Client: The target is the putative aminoacrylate peracid reductase RutC from Alphaproteobacteria: MENRAFYPEKMQMPLGLYAHGVEVPEDAKLTFVAGQVGMDFGGNVPDDFEGQARNAWNNCLAVLEHNRLRVSDVVHVKHFITDAANMELYNMIRAEFLGENRPTSTLLIVAGLADPHFLVEVEMIAASTRKA

The starting nanobody, numbered sequentially along its chain, is: QVQLVESGGGLVQAGGSLRLSCAASGFTVSRFIMYWYRQAPGKEREWVAAIMPYSSSTEYADSVKGRFTISRDNAKNTVYLQMNSLKPEDTAVYYCYVLMADDYWGQGTQVTVSA

Computed backbone of the complex, before any changes:
């Protein structure tokens, strides 16, 4: 049994790039991707939002890649951005990384992240029954 | 569609150098982490190097640090692996890789290092 996205008929379809729910198989192994900020391998953070958002997503994907997971294994994403003015650009970037995949999602505009230079943070949960 | 095409492999003596190329199409290499992997005969595929988008910061497997350099030419949409001080244990098929919504592998290029 694979992860199953579902949309209760009595609810409106999602307004964004997510599913209302995802049912995970009983025997799936869960992988938790710690919140990723826009930091590169050398510890540098770009000044611009696009650079930080792409780094944050790529860092999440690097954690997935380490365990031979794919974006289709992601069942939940939390997105934290510090400025609503970046919402449209953020949604374009997340669409590029998500493709047709629709995990459950929480997107928040937050007062700040752990460092004032951080403009975005992305956290994920993946579930898979495949052996590594 | 996304394609990765490696080239530049060959036979080289220990201590020599090679430069591998990965020509990408269907996406922009500067927007994703780009990876080099390799697979020696009878072994599992192993990570070799990675390059971040934007800042172009890099990381390497311990076995190749100081000898290999990953780089990117955004105008050519191409990623490189400069391999110096080659050793027989570097003999493998080398693959370019990207994880996006789906994952993509190149066909690989053979590198053979003779003693």

Structures and changes in binding are all predicted here, and none is measured.

What does Y54L do in the binder's CDR2?

Consultant: The predicted effect is neutral, so the starting sequence remains the working design. Tyrosine hydrogen-bonds to the target's E50 and R54 and rests against G51 and R54. Leucine keeps only the G51 contact, which suggests those hydrogen bonds add little.

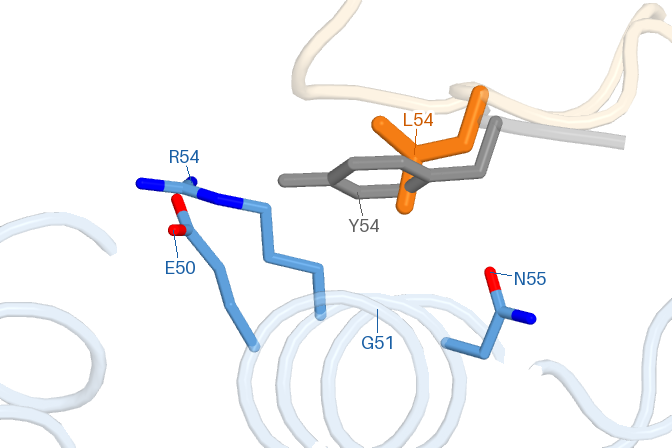
Y54L beside target E50, G51, R54 and N55, with the old side chain gray, the new one orange and target residues blue. In every panel, a dashed line is a polar contact in that particular model; the text follows the consensus of the predictions, so the two can differ.

Client: What about M100F, in CDR3?

Consultant: The predicted effect is strongly positive, and this becomes the working design. Methionine only grazes target L61, V71 and F97, whereas phenylalanine packs against F97, probably because a rigid ring suits that aromatic neighbor. Binder R45 and A101 also gain backbone hydrogen bonds, to target R68 and N101 respectively, although CDR2 loses a little packing.

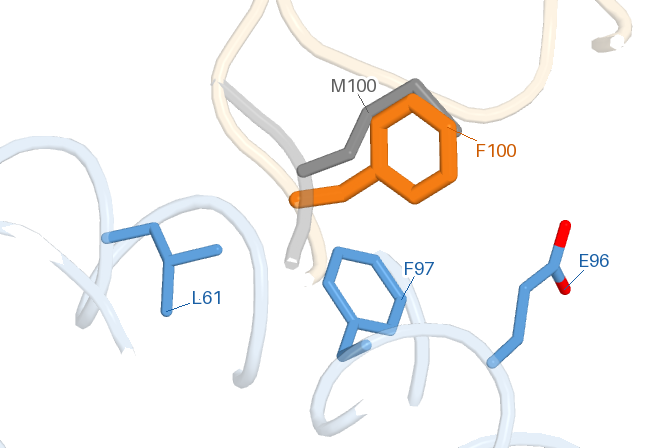
M100F with target L61, E96 and F97.

Client: And Y54A together with E59W, both in CDR2?

Consultant: That variant has a large negative predicted effect. In the working design, Y54 lies against target G51 and R54, and E59 against target F41. The variant cannot be placed reliably on the target, so there are no new contacts to compare, and either substitution could be responsible.

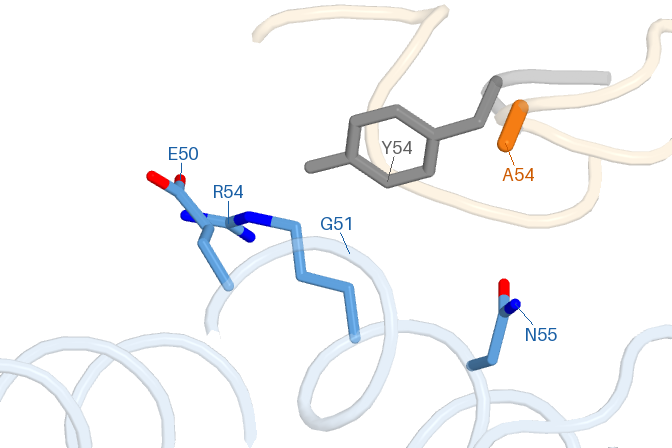
Y54A with target E50, G51, R54 and N55.

Client: How do R31S and I33N fare in CDR1?

Consultant: Their predicted effect is negative. Serine gives up arginine's salt bridge to target E96, its packing on R54 and its backbone hydrogen bond to N58. Asparagine retains isoleucine's contacts with target N58 but loses F41. Binder Y35 and Y37 also stop packing on target E65. Both substitutions shed contacts, so their shares cannot be separated.

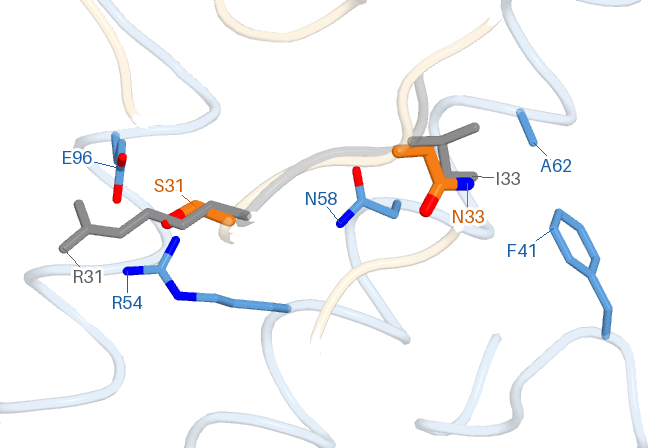
R31S and I33N with target F41, R54, N58, A62 and E96.

Client: Suppose CDR2 takes Y54G and S55E.

Consultant: The pair comes out negative in the prediction. Glycine loses tyrosine's packing on target G51 and R54, and glutamate loses serine's hydrogen bond to target D40. Neither forms a lasting contact. An acid near D40 may be repelled, but the missing ring could matter too.

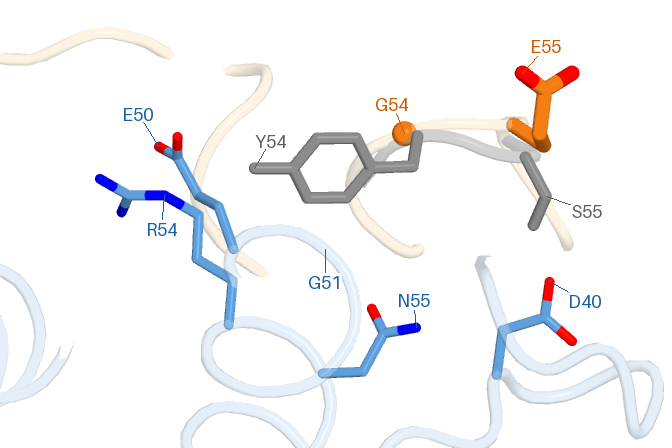
Y54G and S55E with target D40, E50, G51, R54 and N55.

Client: What happens with Y35L in CDR1 and F100I in CDR3?

Consultant: The predicted effect is sharply negative. Two rings go at once: Y35, which lies against target E65, and F100, which meets target F97. Branched hydrocarbon side chains may fit these surfaces less well, but no dependable binding arrangement emerges to show which substitution matters.

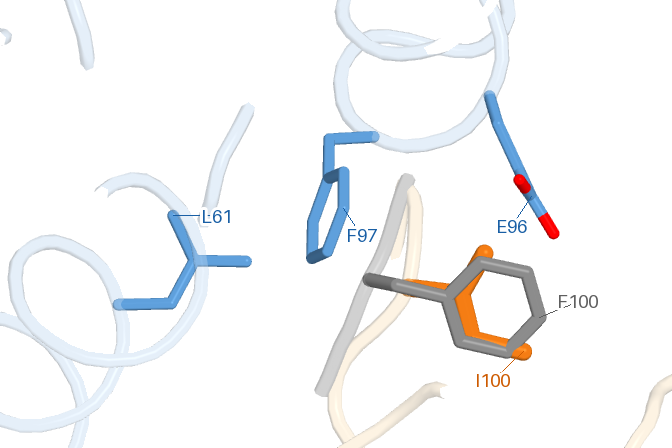
F100I with target L61, E96 and F97, the variant overlaid on the earlier design's pose.

Client: How about S57N in CDR2?

Consultant: Its predicted effect is negative. Serine nestles against target D40 and hydrogen-bonds to the backbone of F41. Asparagine bonds to D40 instead, and binder A50 loses its packing on F41. A small hydroxyl seems to fit this spot better than a longer amide.

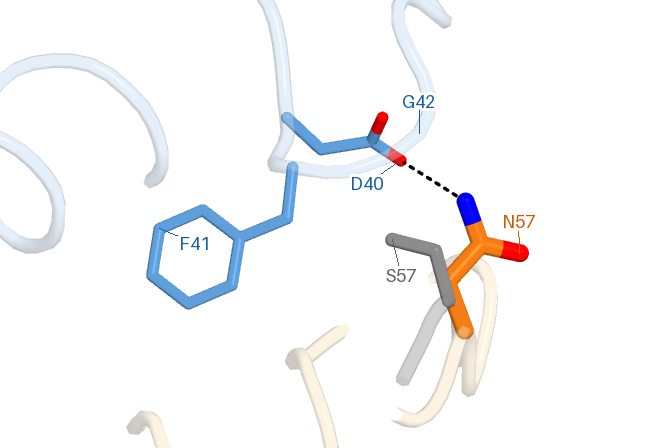
S57N with target D40, F41 and G42.

Client: What comes of P53G with T58W, also in CDR2?

Consultant: Here the predicted effect is positive, and both enter the working design. Glycine loses proline's contact with target N58, while tryptophan, like threonine, only skims target F41. The gains lie nearby: binder Y54 hydrogen-bonds to target D48, and binder S55 packs against target D40 while switching its hydrogen bond from D40 to N55. The loop may settle differently, though neither substitution can be credited alone.

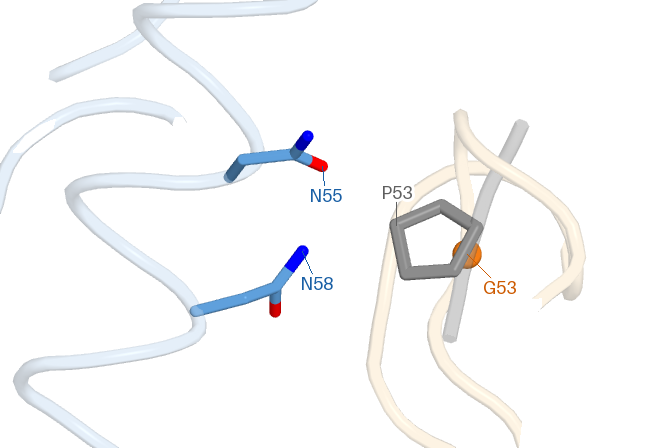
P53G with target N55 and N58.

Client: Then E59Y, at the end of that loop?

Consultant: The prediction shows a negative effect. Glutamate and tyrosine both rest against target F41, so the ring brings no new partner. The contacts do not explain the decline.

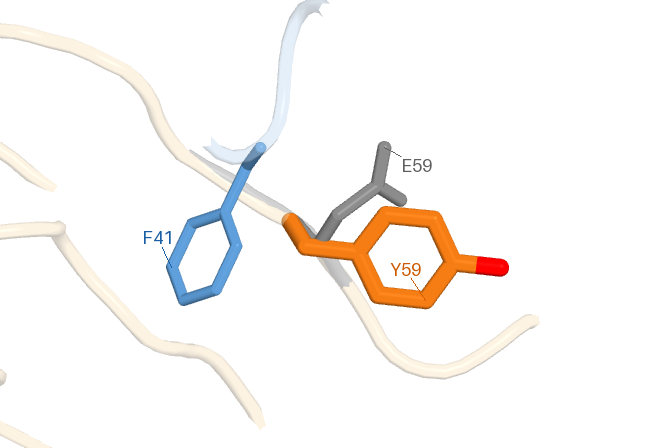
E59Y with target F41.

Client: What does F100K do in CDR3?

Consultant: It has a strongly negative predicted effect. In this comparison, both side chains only brush target L61, V71, E96 and F97, so the contacts reveal little. Lysine forms no salt bridge with E96, and its charge is plausibly costly in such mostly nonpolar surroundings.

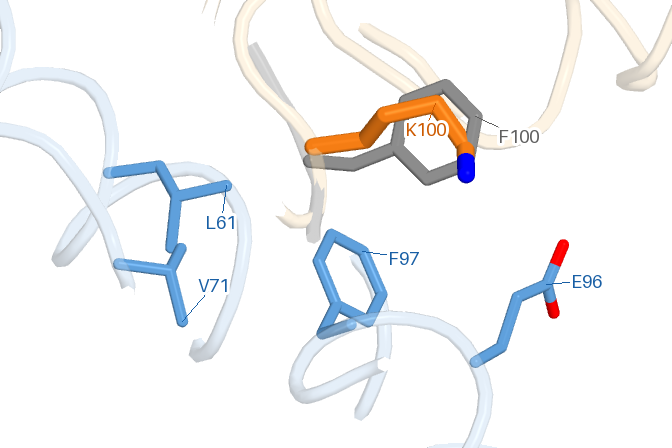
F100K with target L61, V71, E96 and F97.

Client: And F32D in CDR1?

Consultant: The effect is predicted to be large and negative, with no trustworthy placement of the binder. Phenylalanine lies against target E96 and F97. Aspartate would remove that ring and bring one acid close to another, a likely double penalty.

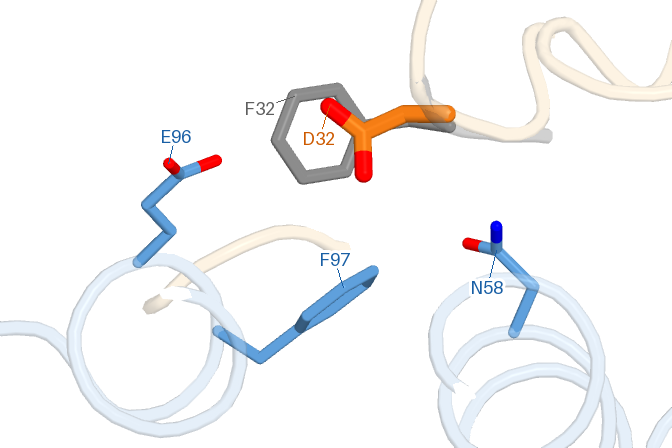
F32D with target N58, E96 and F97.

Client: How does A101L in CDR3 turn out?

Consultant: Negative, according to the prediction. Alanine's backbone hydrogen-bonds to the backbone of target F97 and to N101. Leucine instead bonds through its backbone to target V71 and packs on G99. Binder D102 gains a salt bridge to target R70, but the overall result suggests that the extra bulk shifts the loop out of a better position.

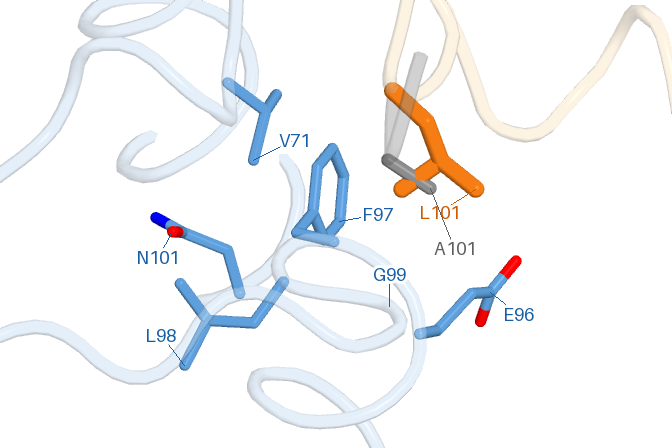
A101L with target V71, E96, F97, L98, G99 and N101.

Client: What if S57R in CDR2 is combined with L99V in CDR3?

Consultant: Together their predicted effect is heavily negative, and the modelled complex is too uncertain to read. Arginine may crowd the place where serine meets target D40 and F41. Valine may be too short to reach target L61 and E65 as leucine does. Either could account for the result.

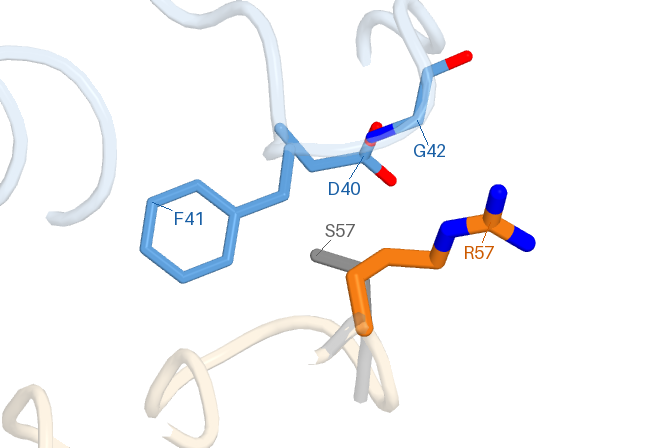
S57R with target D40, F41 and G42.

Client: What about R31H in CDR1?

Consultant: The predicted effect is positive, so histidine joins the working design. Arginine makes a salt bridge with target E96 but also sits close to the like-charged target R54. Histidine hydrogen-bonds to both, packs against both and keeps the backbone bond to target N58. Being mostly uncharged, it probably bridges the acid and the base without that repulsion.

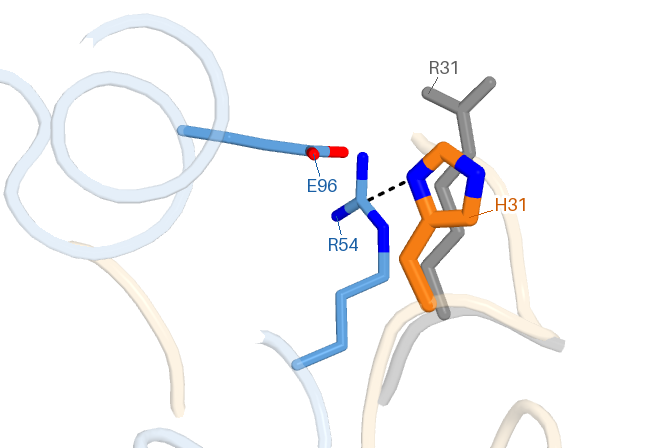
R31H with target R54 and E96.

Client: And M52A in CDR2?

Consultant: That carries a negative predicted effect. Methionine spans target D40, F41 and N55, while alanine reaches only F41. The long, flexible side chain appears to fill space that a methyl group leaves empty.

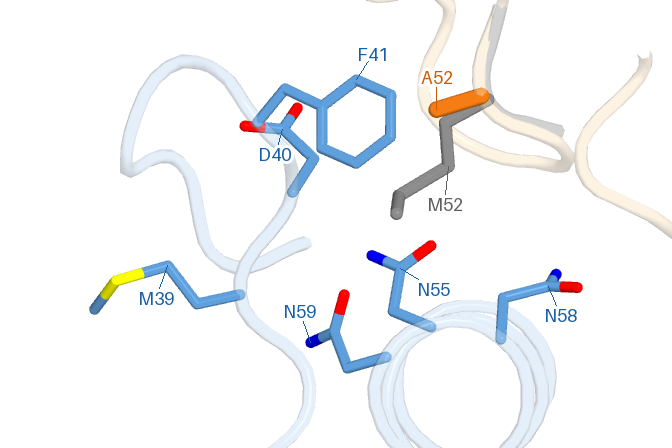
M52A with target M39, D40, F41, N55, N58 and N59.

Client: How does F100K fare now that the binder has H31?

Consultant: The predicted effect is again negative, though less severe. Phenylalanine packs against target F97 here, and lysine makes only glancing contact with it and with L61, V71 and E96. This supports the idea that the site prefers a ring to a charge.

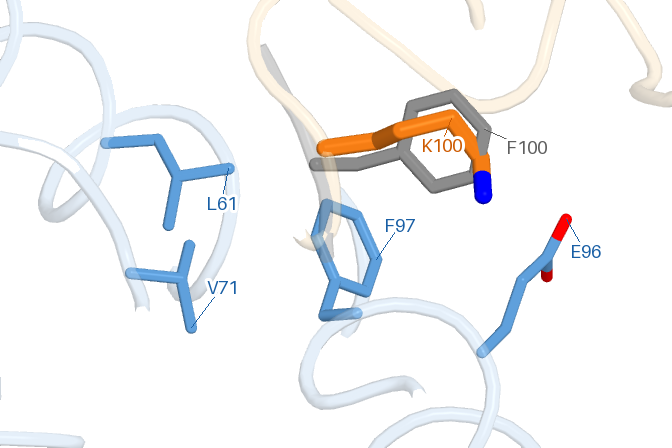
F100K with target L61, V71, E96 and F97.

Client: What do A50V and S57K do in CDR2?

Consultant: Their combined predicted effect is negative. Valine touches target F41 just as alanine does. Lysine still lies against target D40 and F41, but loses serine's backbone hydrogen bond to F41 and gains no salt bridge. Binder E59 also loses contact with F41. The missing bond is a plausible cause, though valine may contribute.

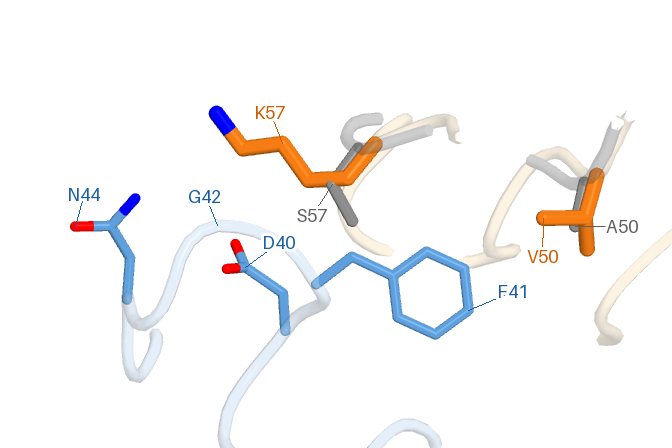
S57K and A50V with target D40, F41, G42 and N44.

Client: And F32L in CDR1 with L99F in CDR3?

Consultant: The prediction gives a large negative effect. Leucine at 32 keeps target F97 but loses E96, and binder H31 loses E96 too. Phenylalanine at 99 adds target L64, R70 and V71 to the existing L61 and E65, while binder D103 stops packing on R70. The wider contact may come at the expense of the fit around E96, but the two substitutions cannot be judged separately.

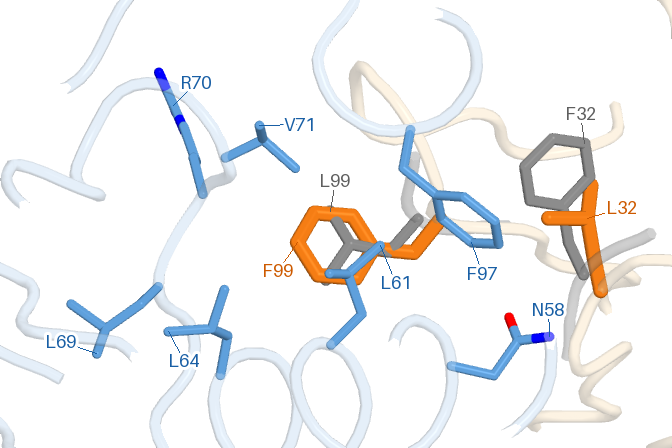
L99F and F32L with target N58, L61, L64, L69, R70, V71 and F97.

Client: Which design is best overall?

Consultant: The one carrying R31H, P53G, T58W and M100F, whose modelled interface is confident and whose predicted binding is far better than at the start: QVQLVESGGGLVQAGGSLRLSCAASGFTVSHFIMYWYRQAPGKEREWVAAIMGYSSSWEYADSVKGRFTISRDNAKNTVYLQMNSLKPEDTAVYYCYVLFADDYWGQGTQVTVSA

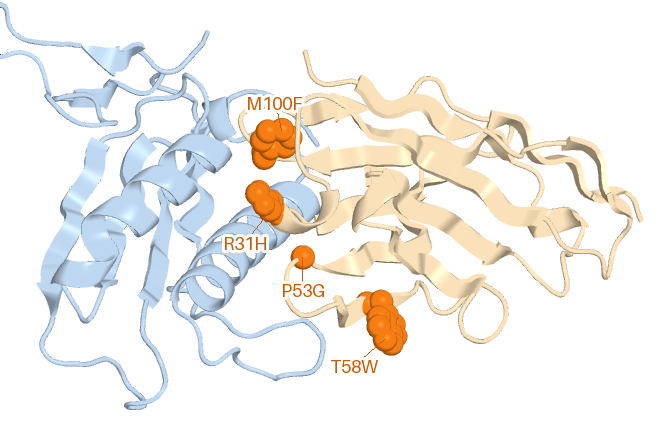
The final complex, with the target pale blue, the binder pale orange and side chains that differ from the start as orange spheres.

Client: So what does this target want from a binder?

Consultant: The predictions favor aromatic rings at binder positions 32 and 100 against target F97, and histidine at 31 between target R54 and E96. Around target D40 and F41, they favor a long methionine at 52 and a small serine at 57, supported by I33, A50, S55 and E59. Glycine at 53 and tryptophan at 58 are favored as a pair, while 54 accepts either tyrosine or leucine.

Binder A101 seems best kept small, preserving its backbone bonds to target F97 and N101. The modelled interface also draws on binder Y35, Y37 and L99 at target E65, and on binder D103 at target R70, although none of these is varied alone.

The predictions argue against an acid at binder position 32, lysine at 100, tyrosine at 59, a shortened side chain at 52, and added bulk at 57 or 101.